Designing a nanobody against a bacterial cold-shock protein

Target, a bacterial cold-shock protein: MRRRGNLTGTVKWFNNKKGYGFIGREDGPDVFVHYSAILEEGYRSLSEGDFVEFDIVTGPKGPQAANVTKKKD

Starting nanobody: QVKLQQSGGGLVQPGGSLRLSCAASESFFSFIAMGWYRQAPGNQRELVATITFFGYTKYADSVKGRFTISRDNAKNTVYLQMNNLEPGDTAVYYCNLDRPLSGSRVLEYWGQGTQVTVSS

This is the structural model for those sequences.
Amino acid sequence: MRRRGNLTGTVKWFNNKKGYGFIGREDGPDVFVHYSAILEEGYRSLSEGDFVEFDIVTGPKGPQAANVTKKKD
Amino acid sequence: QVKLQQSGGGLVQPGGSLRLSCAASESFFSFIAMGWYRQAPGNQRELVATITFFGYTKYADSVKGRFTISRDNAKNTVYLQMNNLEPGDTAVYYCNLDRPLSGSRVLEYWGQGTQVTVSS
Repeated sequence: MRRRGNLTGTVKWFNNKKGYGFIGREDGPDVFVHYSAILEEGYRSLSEGDFVEFDIVTGPKGPQAANVTKKKD
Repeated sequence: QVKLQQSGGGLVQPGGSLRLSCAASESFFSFIAMGWYRQAPGNQRELVATITFFGYTKYADSVKGRFTISRDNAKNTVYLQMNNLEPGDTAVYYCNLDRPLSGSRVLEYWGQGTQVTVSS
């Protein structure tokens, strides 16, 4: 059963210069993430291997991450 | 191989405008991101603007409010509209497209470069 509100995943890669990357999941395809979806103040960035919590927003061009936060596991 | 053809540069006075174009030999649906970089002599190549497949944009602070990246998927062309140009915008401008590969990598394609010179 899906958790209400948030999904978790691990960042597969993120290009900090261009501001985008992908989050990997065990139970679904990789999900696109743009830096603007990161819920941090200051420089919004991710690194390969970061554990994250996020939502998926599905539009006409496919699923994308939203409300992305880094988690310490 | 993907071929990128750039056009639209040149010499312009301060305060003027130029529109750069970069046409790809393949459908833009093959790419997750497109963008523009620039390099002035003696400097590293720097990001100017990007637009992703999903329409998200990112701009260098130095060009925000003056430059606009856009694309025309029917023409497989990405554009950079440059307004209120300053001498500090003088550089060779390169378009760049990213093709996603499986795993955690992308394959980058670069255009040949277009000179923009801003001088009185």

Residues are numbered sequentially along each chain, not by an antibody scheme. Nothing here comes from an experiment: structures and binding outcomes alike are computed predictions.

The site is a sheet of strands bearing the target's aromatic Trp13, Tyr20, Phe22, Phe32 and His34, bordered by loops carrying Lys17, Lys18 and Lys61. The nanobody's CDR1 and CDR2 cover much of the sheet, while CDR3 reaches target Lys18 and Trp13. Each design mutates the baseline, the best sequence so far.

1. Problem: What does T52L + Y56M + D98H do to the starting nanobody? Solution: Predicted binding is reduced, and no reliable complex emerges. In the baseline, Thr52 touches target Phe32, Tyr56 hydrogen-bonds to target Gln64, and Asp98 forms a salt bridge with target Lys18. Histidine cannot supply that negative charge, but three simultaneous mutations leave the cause open.

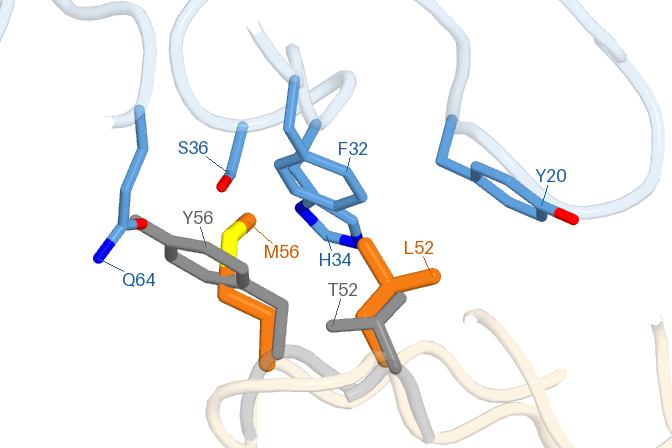
Y56M and T52L overlaid on the baseline pose near target Phe32, His34 and Gln64, with old side chains gray, new ones orange and target residues blue. Only one of the repeated predictions is pictured each time, with dashes for its possible hydrogen bonds; some don't hold up in repeat predictions, and the text doesn't count them.

2. Problem: How does A33G + S104W fare? Solution: It reduces predicted binding. The nanobody's Ala33 rests on target Tyr20, and its Ser104 on target Trp13. Glycine removes a methyl group and tryptophan adds considerable bulk. Either could upset the fit, but the model cannot place this design with confidence.

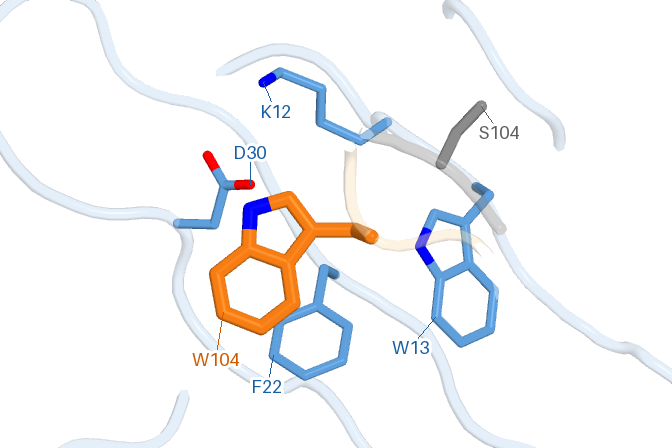
S104W overlaid on the baseline pose near target Trp13, Phe22 and Asp30.

3. Problem: What follows from D98Q + R105N in CDR3? Solution: Predicted binding is reduced, with an uncertain pose. The nanobody's Arg105 only grazes target Trp13, whereas its Asp98 pairs with target Lys18 and hydrogen-bonds to target Tyr20. Glutamine is longer and neutral, making it the likelier, though unproven, cause.

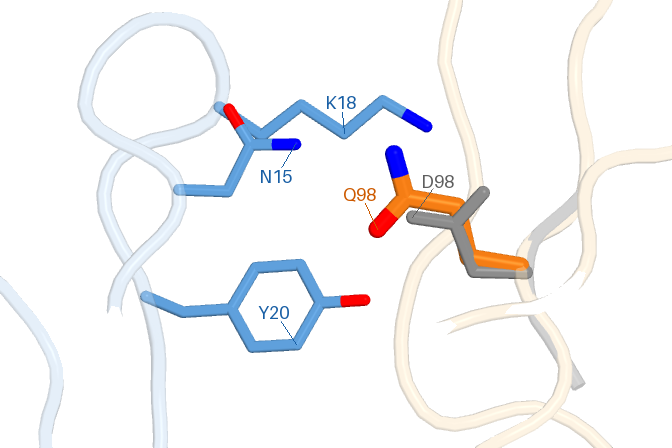
D98Q overlaid on the baseline pose near target Lys18 and Tyr20.

4. Problem: Does G103S in CDR3 make a difference? Solution: Predicted binding is essentially unchanged, so the baseline stays. Gly103 has no consistent partner. The new serine touches target Phe22, hydrogen-bonds to target Asp30 and makes a backbone hydrogen bond with target Trp13. Why these contacts bring no gain is unclear.

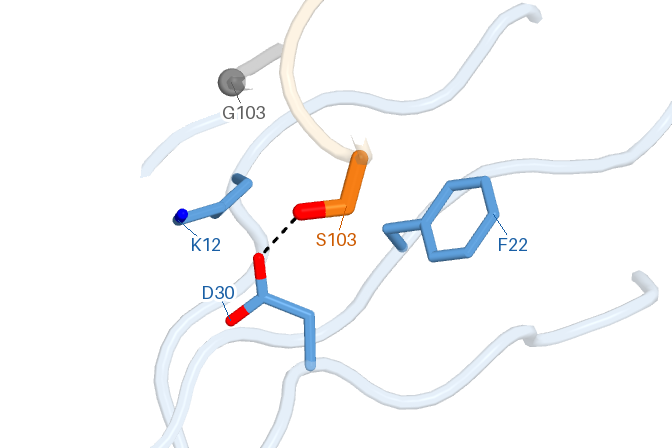
G103S near target Lys12, Phe22 and Asp30, with the earlier nanobody overlaid on the new pose.

5. Problem: What happens with T52K in CDR2? Solution: The lysine reduces predicted binding and leaves no dependable pose. The small threonine it replaces sits against target Phe32. A long, charged chain probably fits poorly against this aromatic surface, where it would be partly cut off from water.

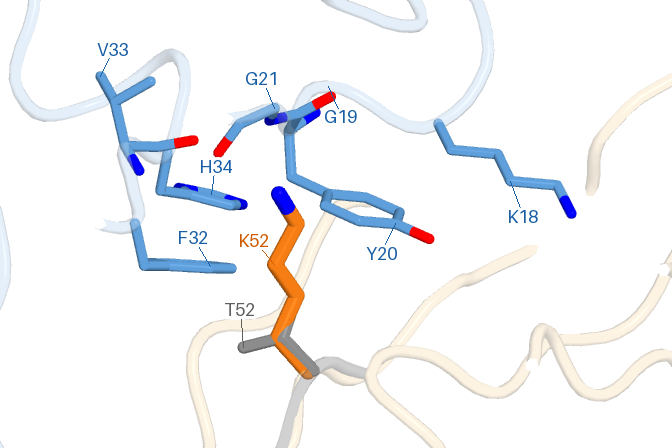
T52K overlaid on the baseline pose near target Tyr20, Phe32 and His34.

6. Problem: How does the interface respond to F54E in CDR2? Solution: Predicted binding is about unchanged, and the baseline stays. The nanobody's Phe54 contacts target Phe32, Lys61, Gly62 and Gln64; glutamate keeps only Gln64 and adds Pro60. Its neighbours adjust too: nanobody Tyr56 leaves target Gln64, Thr52 reaches target His34, and Phe29 replaces Phe53 in making a backbone hydrogen bond with target Lys61. These exchanges may roughly cancel.

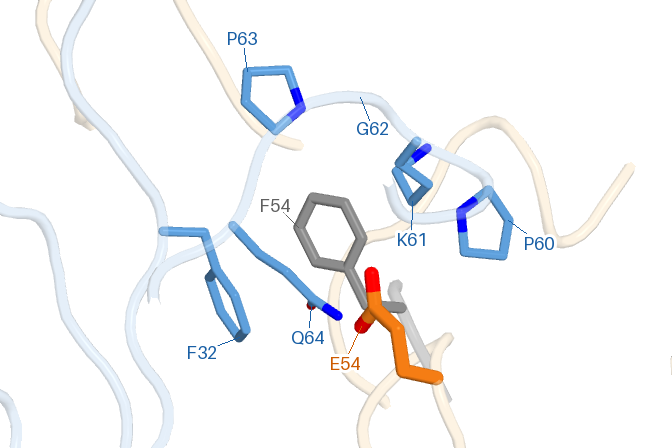
F54E near target Phe32, Pro60, Lys61 and Gln64.

7. Problem: What is the effect of F28L + Y56F? Solution: Predicted binding is improved, and this design becomes the baseline. Position 28 in CDR1 has no lasting target contact before or after. Phe56 in CDR2 still lies against target His34 and Gln64, but loses tyrosine's contact with target Phe32 and its hydrogen bond to Gln64. That bond appears dispensable, though the contacts do not explain the gain or show which mutation supplies it.

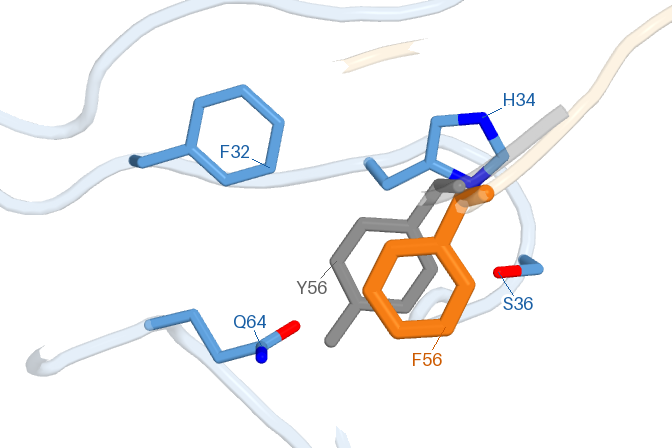
Y56F near target Phe32, His34 and Gln64.

8. Problem: Where does D98L + S104G lead? Solution: Predicted binding is greatly reduced, with no trustworthy pose. In this baseline, Ser104 touches target Phe22, hydrogen-bonds to target Asp30 and makes a backbone hydrogen bond with target Trp13. Glycine lacks its hydroxyl, and leucine cannot reproduce Asp98's bonds to target Lys18 and Tyr20. Both losses may contribute.

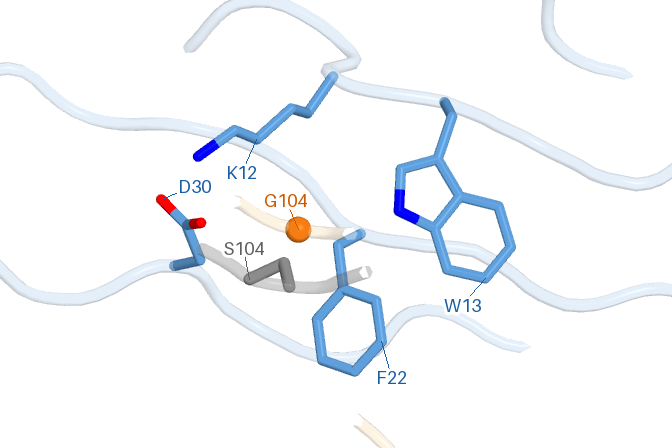
S104G overlaid on the baseline pose near target Trp13, Phe22 and Asp30.

9. Problem: What comes of I32W + F54Y? Solution: The pair reduces predicted binding. Like the isoleucine before it, the nanobody's Trp32 touches target Tyr20, but it trades target Phe32 for Phe22. Its Tyr54 keeps phenylalanine's partners except target Gly62. Both side chains are larger and may fit less neatly, though their effects cannot be separated.

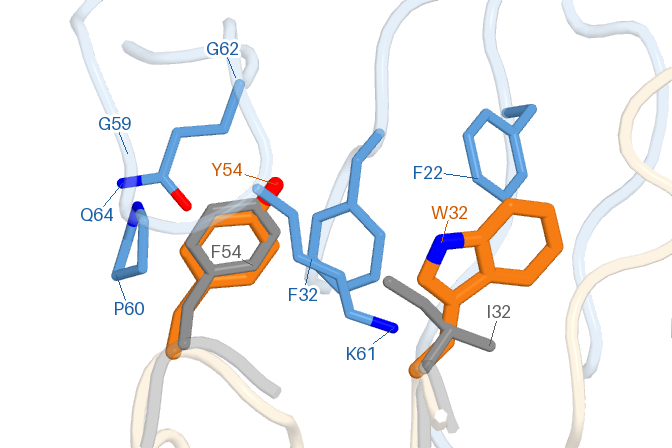
F54Y and I32W near target Phe22, Phe32, Lys61 and Gln64.

10. Problem: How does F56R perform in CDR2? Solution: Predicted binding is sharply reduced, and the pose becomes uncertain. The nanobody's Phe56 lies against target His34 and Gln64. Arginine may be too long for this spot, or its positive charge may be unwelcome at a site already bordered by lysines.

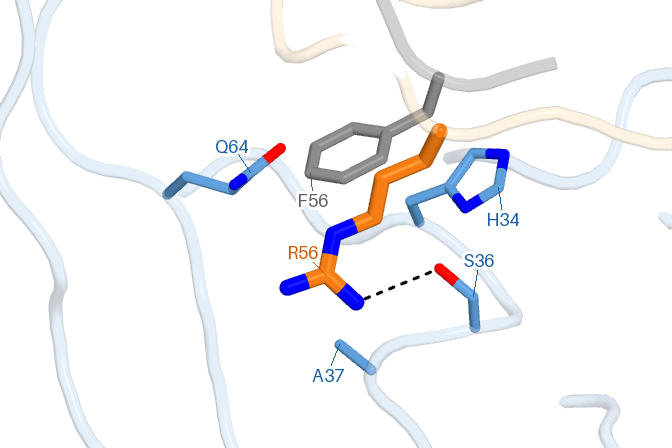
F56R near target His34, Ser36 and Gln64.

11. Problem: What does K58Q + S104V + V106W bring? Solution: It greatly reduces predicted binding, and the model settles on no clear complex. The nanobody's Lys58 hydrogen-bonds to the backbone of target Asn16 and Lys17 and leans on target Tyr35; shorter glutamine may not reach. Val104 lacks the hydroxyl to bond with target Asp30, and Trp106 could crowd target Trp13, which valine touches. Any of these might be responsible.

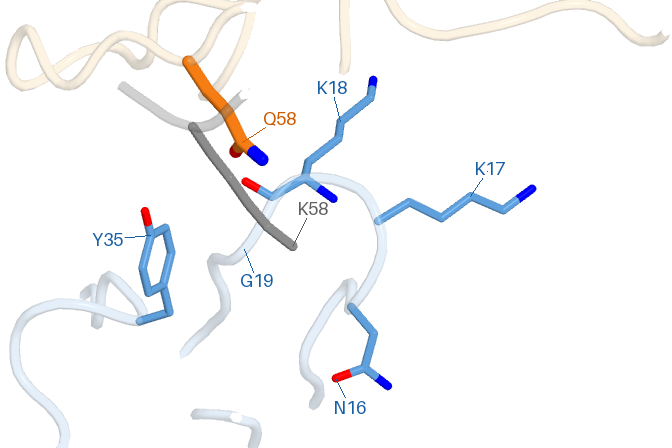
K58Q near target Asn16, Lys17 and Tyr35.

12. Problem: What results from F54L alone? Solution: Predicted binding is reduced. Leucine keeps target Phe32, Lys61 and Gln64 but loses Gly62, while nanobody Ile32 gains target Phe22 and nanobody Phe53 gains target Phe32. The flat ring may suit this spot better. Yet glutamate also loses Gly62 without a penalty in design 6, so the contacts give no simple explanation.

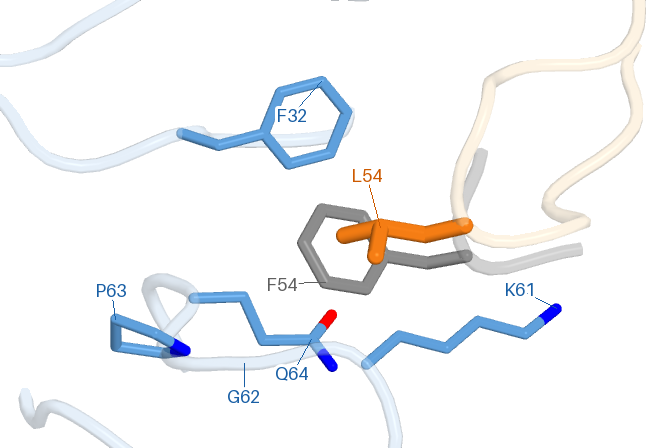
F54L near target Phe32, Lys61, Gly62 and Gln64.

13. Problem: What happens when D98S is made by itself? Solution: Predicted binding is reduced by a wide margin, and no convincing pose remains. Serine is polar, but it is short and neutral and cannot form a salt bridge with target Lys18. This single mutation isolates the importance of nanobody Asp98. Its carboxylate, serving both target Lys18 and Tyr20, is probably an anchor, consistent with the histidine, glutamine and leucine designs.

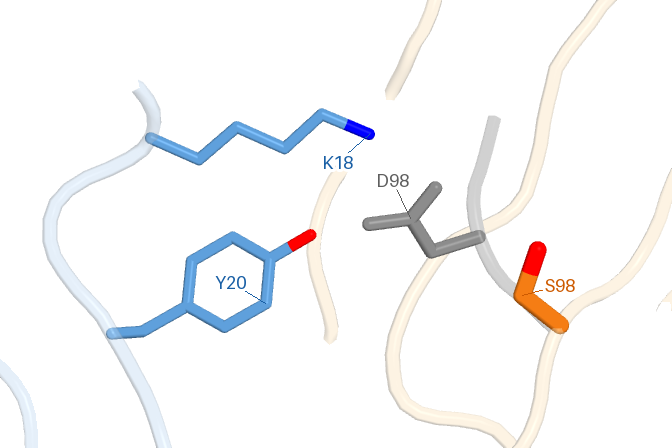
D98S near target Lys18 and Tyr20.

14. Problem: What does F56N do in CDR2? Solution: It improves predicted binding and becomes the baseline. Asparagine keeps the contact with target His34 and gives up target Gln64, so added contacts do not explain the gain. The position evidently needs no ring. A compact, neutral, polar side chain may simply suit it better than phenylalanine or arginine.

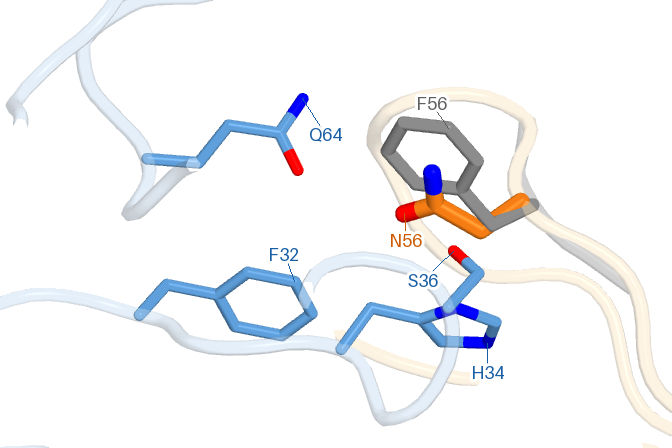
F56N near target Phe32, His34 and Gln64.

15. Problem: How does P100L + L101G turn out in CDR3? Solution: Predicted binding is heavily reduced, without a reliable pose. Neither original residue consistently touches the target, so lost contacts offer no explanation. Removing a rigid proline while adding a flexible glycine may loosen the loop that carries nanobody Asp98 and Ser104.

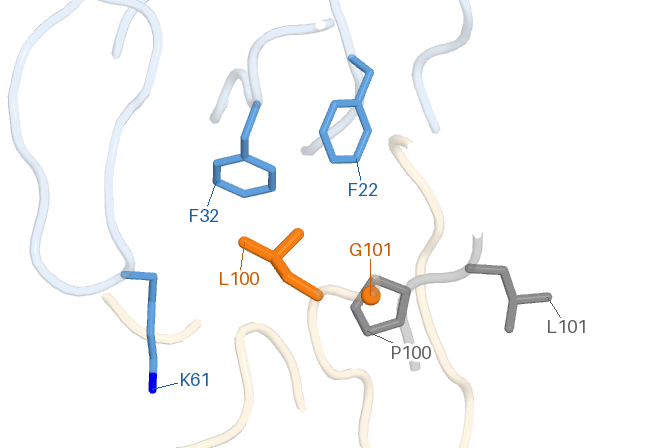
P100L and L101G near target Phe22, Phe32 and Lys61.

16. Problem: What is the outcome of I32V + F53M? Solution: Predicted binding is greatly reduced, and the nanobody docks differently. Its Ile32 rests on target Tyr20 and Phe32, whereas the shorter valine only brushes Tyr20. Its Phe53 touches target Lys61; methionine adds a backbone hydrogen bond there and reaches target Tyr20 and Phe32. These contacts belong to a different pose and apparently do not compensate for the original fit. Neither mutation is tested alone.

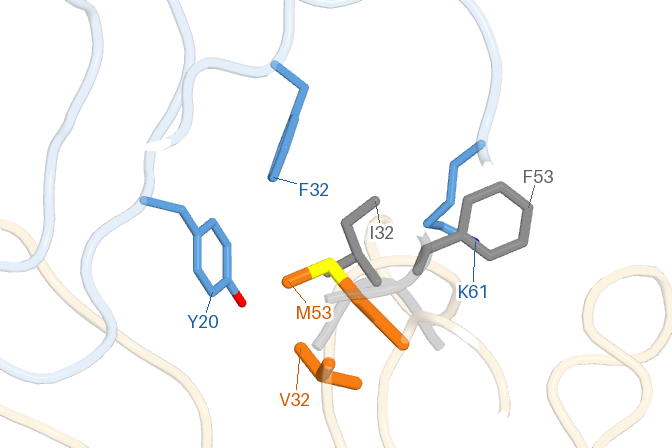
F53M and I32V near target Tyr20, Phe32 and Lys61.

17. Problem: How does T50V + P100L + L107E compare with the baseline? Solution: Predicted binding is improved, and all three mutations are kept. Val50 in CDR2 loses threonine's hydrogen bond to the backbone of target Lys18 but still presses against that residue. Leu100 now reaches target Phe22, as does nanobody Ile32, while position 107 remains without a steady partner. Fuller hydrophobic cover of Phe22 is a plausible reason, though no mutation can be credited alone. The result also suggests that the loss in design 15 depends on L101G, alone or combined with P100L.

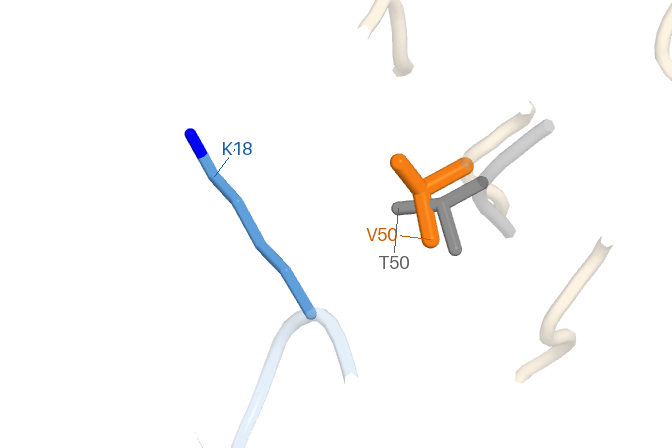
T50V beside target Lys18.

The best design overall is design 17, which carries F28L + T50V + Y56N + P100L + L107E. Its predicted binding is greatly improved over the start, and its interface is modelled with confidence.

Final nanobody: QVKLQQSGGGLVQPGGSLRLSCAASESLFSFIAMGWYRQAPGNQRELVAVITFFGNTKYADSVKGRFTISRDNAKNTVYLQMNNLEPGDTAVYYCNLDRLLSGSRVEEYWGQGTQVTVSS

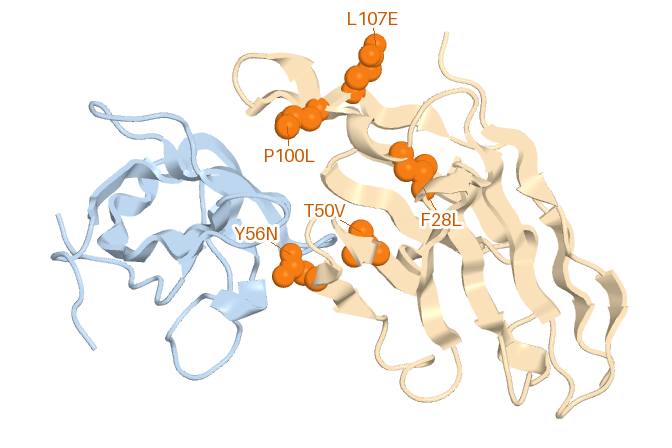
The final complex, with the target pale blue, the nanobody pale orange and side chains that differ from the start as orange spheres.

The predictions favor an acidic anchor at target Lys18. Nanobody Asp98 pairs with it and hydrogen-bonds to target Tyr20, supported around the lysine by the nanobody's Glu108, Asn96, Tyr37 and Val50.

Over the target's Tyr20, Phe22 and Phe32, they favor moderately sized hydrophobic side chains, as in nanobody Ile32 and Leu100, with small Ala33 and Thr52 alongside. Nanobody Phe54 suits the target stretch from Lys61 to Gln64, although glutamate is tolerated in an earlier baseline, and compact, neutral Asn56 suits target His34. The best design also retains Lys58 against the backbone of target Asn16 and Lys17, Ser104's hydroxyl at target Asp30, and Val106 on target Trp13, though these are only mutated in combinations.

The predictions argue against removing the charge at nanobody position 98, placing long, positive side chains at 52 or 56, putting leucine at 54 and, less certainly, resizing Ile32 or adding glycine to CDR3.